Biochemist: The target is a DUF4783 domain-containing protein from Hymenobacter: MKNLLLLFVLLPSFGAWAQVPSKLEEEKAKQAVRADIEKRASARRMIYQPGEFQTSLYANTEQKADLAGSIVVVHSFQVKDSTDVRRPYQVSYLVTAAGQVYVQEVVTPRR

The starting antibody Fv, numbered sequentially along each chain, is: VH: EVQLVESGGGLVQPGGSLRLSCAASGFTFSDYIIHWVRQAPGKGLEWVGWIDLDEGYTDYADSVKGRFTISADTSKNTAYLQMNSLRAEDTAVYYCARLRVRSSYWGQGTLVTVSS VL: DIQMTQSPSSLSASVGDRVTITCRASQDIGYNLAWYQQKPGKAPKLLIYSALNRASGVPSRFSGSGSGTDFTLTISSLQPEDFATYYCQQSEFGILTFGQGTKVEIK

The two are predicted to dock like this:
């Protein structure tokens, strides 16, 4: 991670690179989603078990300024409640440049 | 066009049983979850439970766990709500619904009256 | 379980009025809040999803705001067809909870 951080510091500030999410931006978005889910599951005495993440750029077709530079995070995971019942989820999240986490779509259960 | 049509409501005595049906059309049935939601006369909406039409997973509100069972017949594009050990507080209009974050489709509801 | 409390329980307003309805969750639900409209004898209709976003086909006079525990539905200029009961709903981890409803009546 030190090498990735050094590369981030040396990269062009915002031109062509601002159109494609960096590995660092992707990892920040994934961590924001993971942290949000863990906080909410813990508050409900549920156990979060993360699975796969997939990231992409948000198209922002409605041209909303507060959503510029947002990252879509599709995440598969399970929660376990106090009765030991496990429920799988696949959720599409929107993570803004400011780090806010929104649910876009819930496909639950998915398979 | 997405359509959901409930049927099977009626009058039943406390302790009795009733099965509701939710006939679905206009979408790939197994790609979705079907929810049951009820509304007592003059009262608000109360979630009852759901079924995943592909895998058959279910979940229920605490108020109905152990008494109600949700099932489906994918060959008939129909979900079912089996209600056992009915109580007066189960009196409601029962809706089936296809609910996602960005969209909702509801039937017109079917009335269940639990009364002596 | 999460409790959802709406305020007010009912209100009377005139066509053209700005109407504000609030919803409070007993726990932080982030943005996982929807608003529904229900007219007498009809099934509910989705207005707002994820606290802030209008569903497809919903007029721009409807808007949602808030996050965490405190949420607001605003109708900027009430129309005759907006007579209805409005419900907030949370859906974290597949468990749905509705608020008790807010009835909007025209004077």
């Amino acid at each position: 991670m030190k090498n990735l951080l050094l590369l981030f510091v040396l990269l062009p500030s915002f031109g062509a690179w601002a159109q494609v999410p960096s590995k660092l931006e992707e990892e920040k978005a994934k961590q924001a989603v993971r942290a949000d889910i863990e906080k909410r599951a813990s508050a409900r005495r549920m156990i979060y078990q993360p699975g796969e993440f997939q990231t992409s750029l948000y198209a922002n077709t409605e041209q909303k300024a507060d959503l510029a530079g947002s990252i879509v995070v599709v995440h598969s995971f399970q929660v376990k409640d106090s009765t030991d019942v496990r429920r799988p989820y696949q959720v599409s999240y929107l993570v803004t440049a400011a780090g806010q986490v929104y649910v876009q779509e819930v496909v639950t259960p998915r398979r | 066009e997405v359509q959901l049509v409930e049927s099977g409501g009626g009058l039943v005595q406390p302790g009795g049983s009733l099965r509701l049906s939710c006939a679905a059309s206009g979408f790939t049935f197994s790609d979705y979850i079907i929810h049951w939601v009820r509304q007592a006369p003059g009262k608000g909406l109360e979630w009852v439970g759901w079924i995943d039409l592909d895998e058959g997973y279910t979940d229920y509100a605490d108020s109905v766990k152990g008494r109600f069972t949700i099932s489906a017949d994918t060959s008939k594009n129909t979900a079912y709500l089996q209600m056992n050990s009915l109580r007066a507080e189960d009196t409601a209009v029962y809706y089936c619904a296809r609910l996602r974050v960005r969209s909702s489709y509801w039937g017109q509801g079917t009335l269940v009256t639990v009364s002596s | 379980d999460i409790q959802m409390t709406q305020s007010p329980s009912s209100l009377s307003a005139s066509v053209g009025d700005r109407v504000t309805i609030t919803c409070r969750a007993s726990q932080d639900i982030g943005y996982n809040l929807a608003w529904y409209q229900q007219k007498p004898g009809k099934a509910p209709k989705l207005l707002i999803y994820s606290a802030l976003n209008r569903a497809s086909g919903v007029p721009s006079r409807f808007s949602g705001s808030g996050s965490g525990t405190d949420f607001t539905l605003t109708i900027s200029s009430l129309q005759p067809e907006d007579f209805a009961t409005y419900y907030c709903q949370q859906s974290e981890f597949g468990i749905l909870t509705f608020g008790q409803g807010t009835k909007v009546e025209i004077k």

Structural biologist: Every structure and binding effect we discuss is inferred by computation rather than measured.

Biochemist: Would you expect VL Gln27Thr with Ser50Gly to destabilise the complex?

Structural biologist: Yes, it is likely destabilised, so the starting design remains the parent. VL Gln27 only grazes target Ala43 and Arg44, while VL Ser50 hydrogen-bonds to the backbone of target Val103. Glycine lacks that hydroxyl, but the mutant cannot be placed reliably, leaving the cause open.

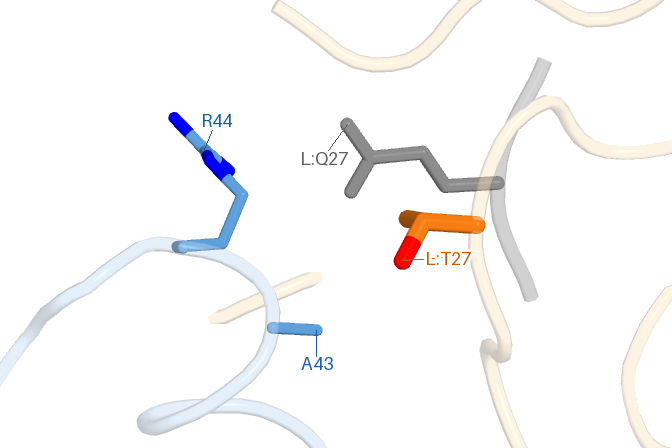
VL Gln27Thr near target Ala43 and Arg44, with the old side chain gray, the new one orange and target residues blue. In every panel, a dashed line is a polar contact in that particular model; the text counts only contacts that most of the models share.

Biochemist: What happens to binding with VH Ile33Phe and Tyr57Asn?

Structural biologist: Predicted binding weakens, and we keep the parent. VH Ile33 rests against target Thr108, and VH Tyr57 brushes target Arg111. A phenyl ring may be too bulky at 33, though the mutant's contacts are uncertain.

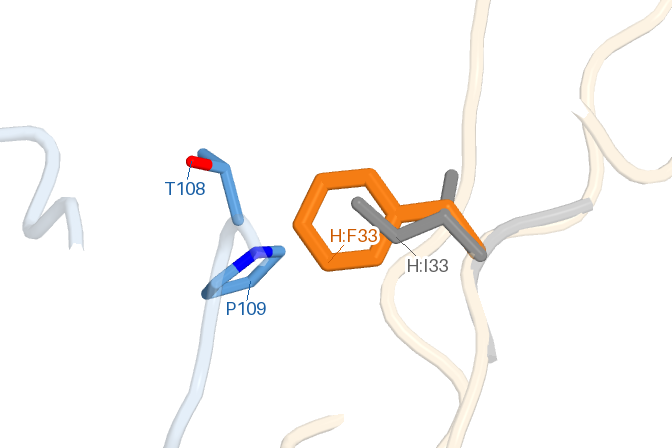
VH Ile33Phe, laid onto the parent's pose, beside target Thr108 and Pro109.

Biochemist: Where does the mutant with VH Arg102Tyr and VL Leu52Asp land relative to the parent?

Structural biologist: Below it in the predictions, so both swaps are dropped. VH Arg102 hydrogen-bonds to target Gln104, and VL Leu52 lies against target Tyr102. No dependable arrangement emerges for the mutant, but charged aspartate is plausibly a poorer partner for an aromatic ring.

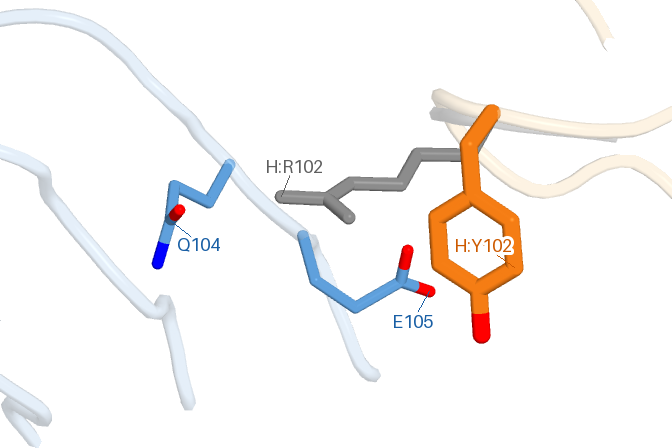
VH Arg102Tyr, laid onto the parent's pose, near target Gln104 and Glu105.

Biochemist: Say what VL Ile29Pro with Phe93Tyr does to the interaction.

Structural biologist: It loosens the modelled interaction, so the parent stays. VL Phe93 nestles among target Ile37, Arg40, Ala41, Arg44, Met46, Val79 and Tyr89, a largely greasy pocket that may resist a hydroxyl. VL Ile29 only skims those arginines, but proline could distort its loop. The mutant's placement is too uncertain to tell.

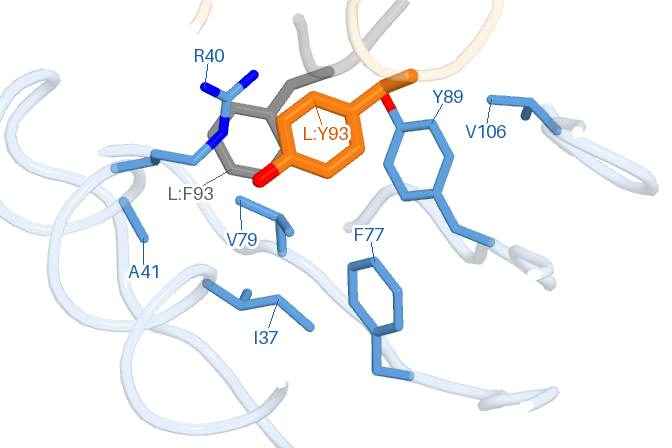
VL Phe93Tyr among target Ile37, Arg40, Ala41, Phe77, Val79, Tyr89 and Val106.

Biochemist: Does VL Leu52Asp with Phe93Leu compromise binding?

Structural biologist: Yes, it is predicted to, and neither is kept. Leucine may underfill the pocket, while aspartate again replaces a hydrophobic contact with target Tyr102. With no trustworthy structure, either could be responsible.

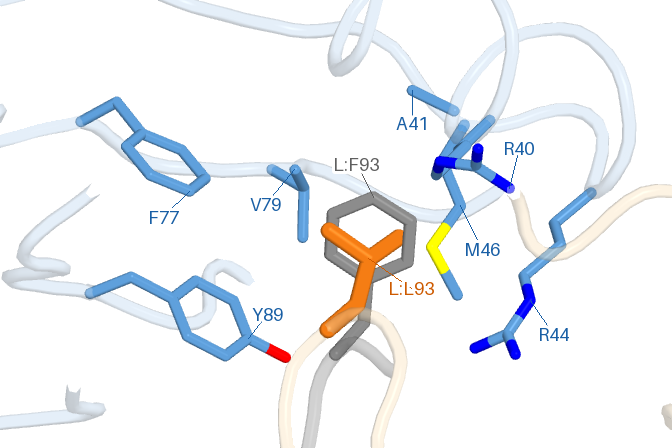
VL Phe93Leu among target Arg40, Ala41, Arg44, Met46, Phe77, Val79 and Tyr89.

Biochemist: Would you expect VL Gly30Asn with Glu92Asp to destabilise the complex?

Structural biologist: No, it is likely stabilised, and this becomes the parent. VL Asn30 hydrogen-bonds to target Asp36, where glycine offers no side chain. The shorter VL Asp92 retains the salt bridges to target Arg40 and Arg44. Elsewhere, VH Trp50 and Thr58 engage target Arg87, while VL Asp28 loses its bonds to target Arg40. Neither swap can take sole credit.

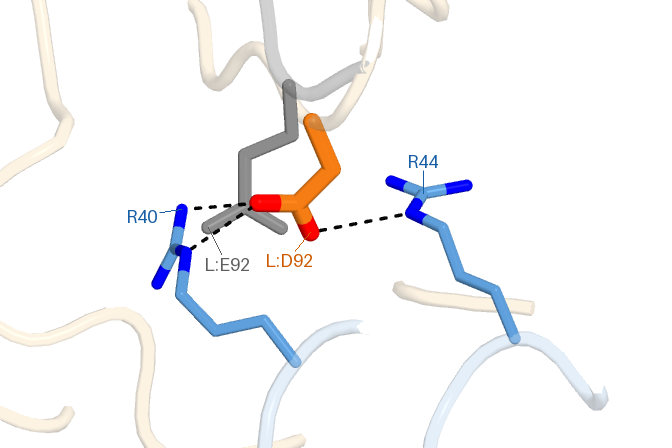
VL Glu92Asp beside target Arg40 and Arg44.

Biochemist: What happens if we go with VH Tyr57Arg and Val101Ile?

Structural biologist: Computed binding gets much weaker, so the parent stands. In it, VH Tyr57 leans on target Arg87 and Pro88, and VH Val101 on target Val103 and Gln104. The mutant's geometry is unresolved, but arginine might repel target Arg87, and isoleucine might crowd the strand.

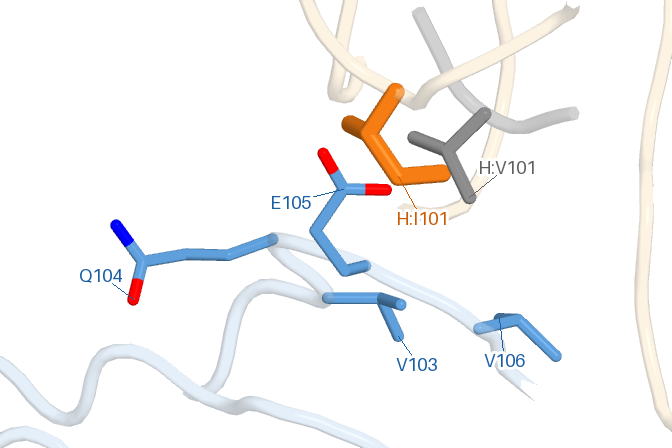
VH Val101Ile near target Val103, Gln104, Glu105 and Val106.

Biochemist: Where does VH Asp31Asn with Ile33Gln land?

Structural biologist: Above the parent in predicted binding, so both carry forward. Yet VH 31 gives up its salt bridge to target Arg110, and VH 33 now hardly meets target Thr108. The contacts don't explain this gain.

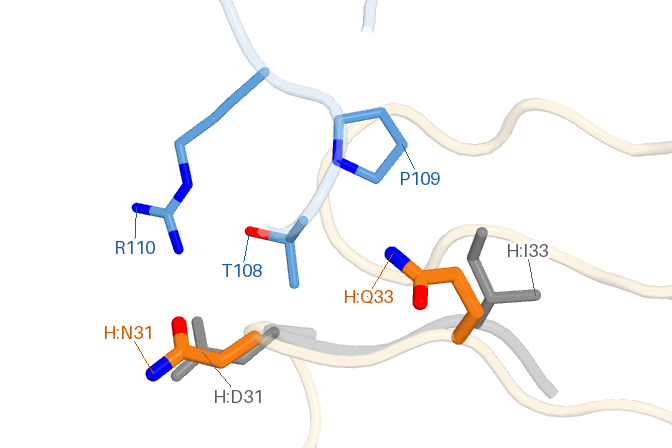
VH Asp31Asn and Ile33Gln near target Thr108, Pro109 and Arg110.

Biochemist: Say what VH Arg102Lys with VL Asn32Thr does to the interaction.

Structural biologist: It is predicted to tighten it, giving a new parent. VL Thr32 hydrogen-bonds to target Arg40, which the asparagine only brushes. VH 102 stays marginal near target Gln104, while VH Gln33 and Asp52 gain hydrogen bonds to target Thr108. These added polar contacts may account for the improvement.

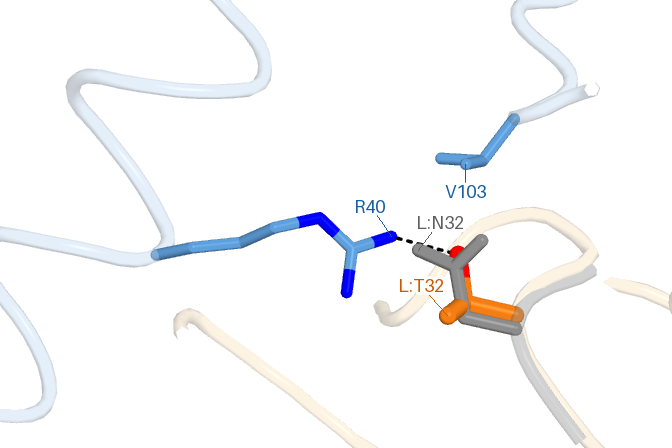
VL Asn32Thr beside target Arg40 and Val103.

Biochemist: Does VL Ile29Val with Tyr31Asn compromise binding?

Structural biologist: Yes, in the model, so both are discarded. VL 29 loses its backbone hydrogen bond to target Arg40, and VL Thr32 lets go of that arginine too. VL Asn31 still meets target Tyr102, but loses tyrosine's packing and hydrogen bond with target Gln100, perhaps because it is too short.

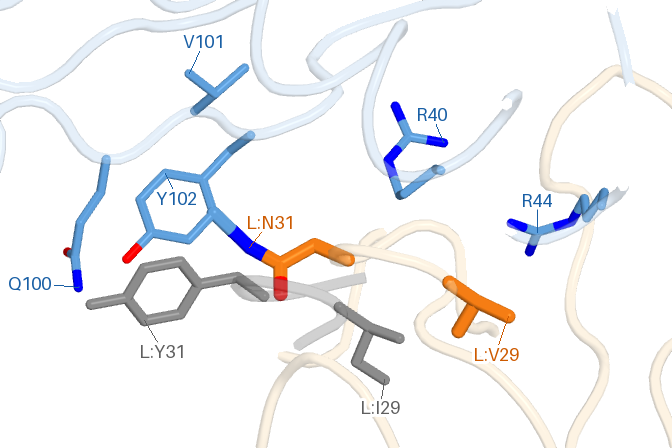
VL Tyr31Asn and Ile29Val near target Arg40, Arg44, Gln100, Val101 and Tyr102.

Biochemist: Would you expect VH Asp54Leu with VL Asp28Asn to destabilise the complex?

Structural biologist: Yes, it is likely destabilised by a wide margin, and the parent stays. VH Leu54 extends aspartate's contact with target Arg110 to Thr108 and Pro109, but VL Asn28 loses the salt bridge to target Lys39. Each swap removes an acid beside a basic residue, which may outweigh the added packing.

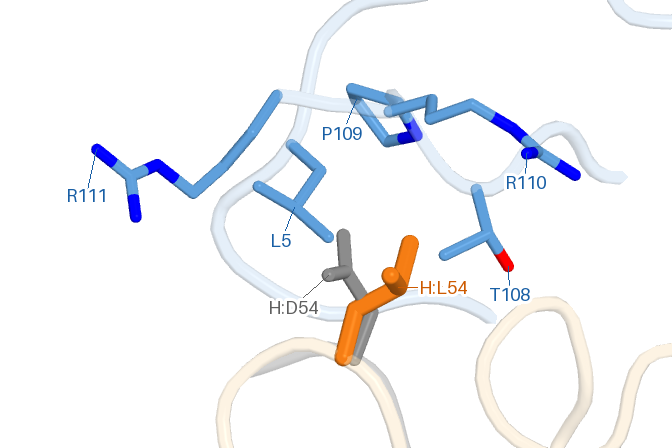
VH Asp54Leu near target Leu5, Thr108, Pro109, Arg110 and Arg111.

Biochemist: What happens to binding with VH Phe29Asp and VL Tyr31Phe?

Structural biologist: Predicted binding improves, and both join the parent. VL Phe31 still lies against target Gln100 and Tyr102 without the hydrogen bond, suggesting that the ring matters more than the hydroxyl. VH 29 has no persistent contact either way, though it could act indirectly; VH Glu55 now meets target Arg110.

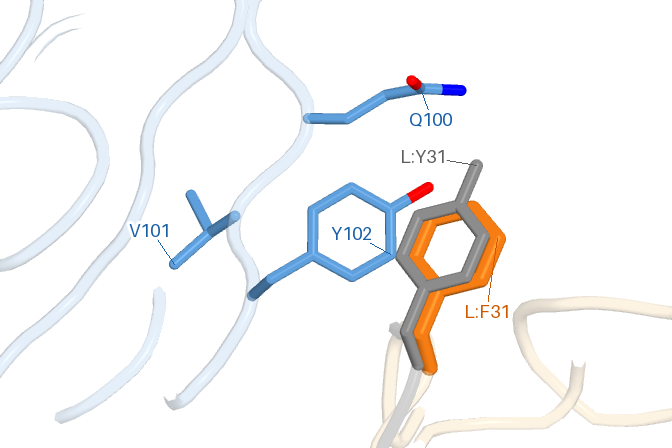
VL Tyr31Phe beside target Gln100, Val101 and Tyr102.

Biochemist: Where does VH Gln33Ile with Leu99Val land?

Structural biologist: Above the parent by prediction, so it takes over. The restored VH Ile33, like glutamine, only grazes target Thr108, and neither residue at VH 99 holds a contact. VL Ile2 regains packing against target Arg44, but the cause of the gain is unclear.

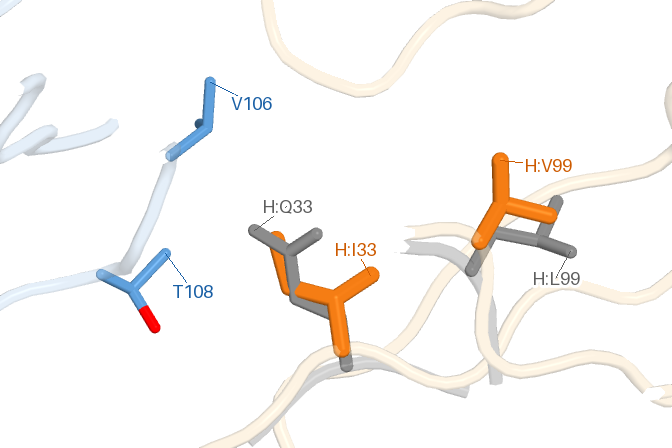
VH Gln33Ile and Leu99Val with target Val106 and Thr108.

Biochemist: Say what VH Asn31Gly with VL Asp28Asn does to the interaction.

Structural biologist: Nothing notable; the modelled interaction holds, and we keep the parent. VH 31 goes from no lasting contact to skimming target Val107, Thr108 and Arg110. VL 28 again loses its bridge to target Lys39. That points toward VH Asp54Leu in the earlier large drop, although the backgrounds differ.

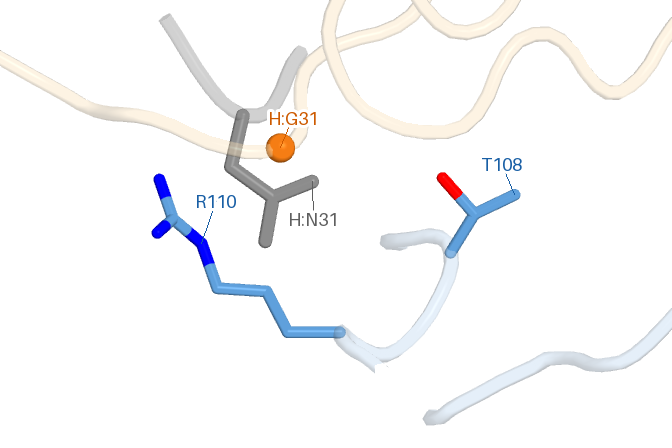
VH Asn31Gly near target Thr108 and Arg110.

Biochemist: Does VL Asp92Ala with Phe93Ser compromise binding?

Structural biologist: Yes, predicted binding suffers severely, and neither is kept. The mutant has no convincing placement, but alanine cannot form salt bridges to target Arg40 and Arg44, and small, polar serine probably leaves the hydrophobic pocket empty.

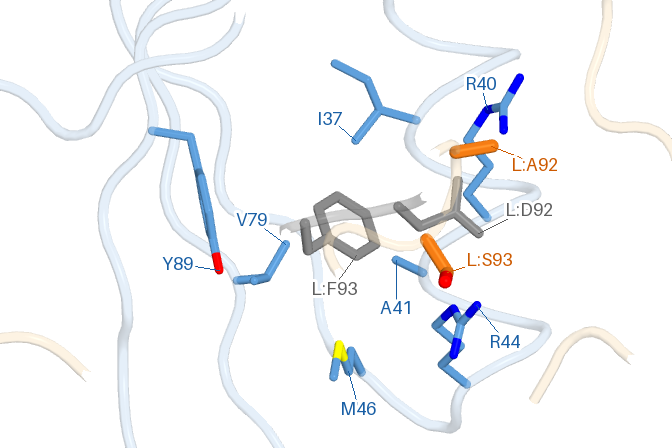
VL Phe93Ser and Asp92Ala, laid onto the parent's pose, among target Ile37, Arg40, Ala41, Arg44, Met46, Val79 and Tyr89.

Biochemist: Which design comes out best overall?

Structural biologist: The one carrying VH Phe29Asp, Asp31Asn, Leu99Val and Arg102Lys, with VL Gly30Asn, Tyr31Phe, Asn32Thr and Glu92Asp. It is predicted to bind far better than the start, with a confidently modelled interface: VH: EVQLVESGGGLVQPGGSLRLSCAASGFTDSNYIIHWVRQAPGKGLEWVGWIDLDEGYTDYADSVKGRFTISADTSKNTAYLQMNSLRAEDTAVYYCARVRVKSSYWGQGTLVTVSS VL: DIQMTQSPSSLSASVGDRVTITCRASQDINFTLAWYQQKPGKAPKLLIYSALNRASGVPSRFSGSGSGTDFTLTISSLQPEDFATYYCQQSDFGILTFGQGTKVEIK

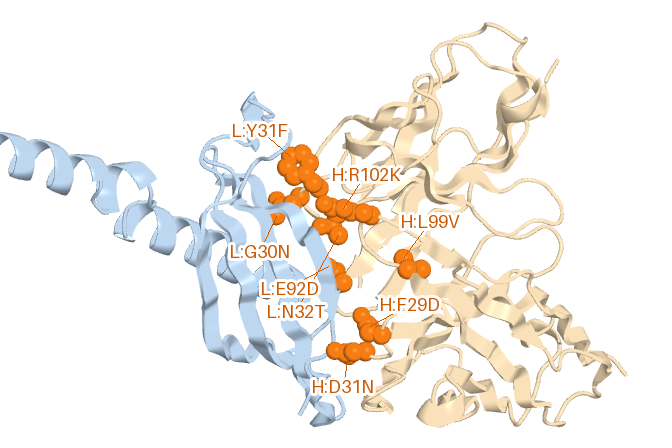
The whole final complex, target pale blue and binder pale orange, with side chains that differ from the start as orange spheres.

Biochemist: So what does this target want from a binder?

Structural biologist: The predictions favor phenylalanine at VL 93 in the hydrophobic pocket, beside an acid at VL 92 for target Arg40 and Arg44. They also favor an aromatic ring at VL 31 against target Gln100 and Tyr102, and small hydrogen-bonding residues at VL 30 and 32 for target Asp36 and Arg40. Acids at VH 54, VH 59 and VL 28 complement target Arg110, Arg87 and Lys39 respectively, though the last pairing looks dispensable. VH Arg100 pairs with target Glu105, while VH Tyr57 and Val101 supply packing.

Because the swaps come in pairs, individual blame is tentative. Still, the predictions argue against replacing VL Phe93, removing the ring at VL 31, putting aspartate at VL 52, neutralising VL 92 or VH 54, and adding positive charge beside target Arg87.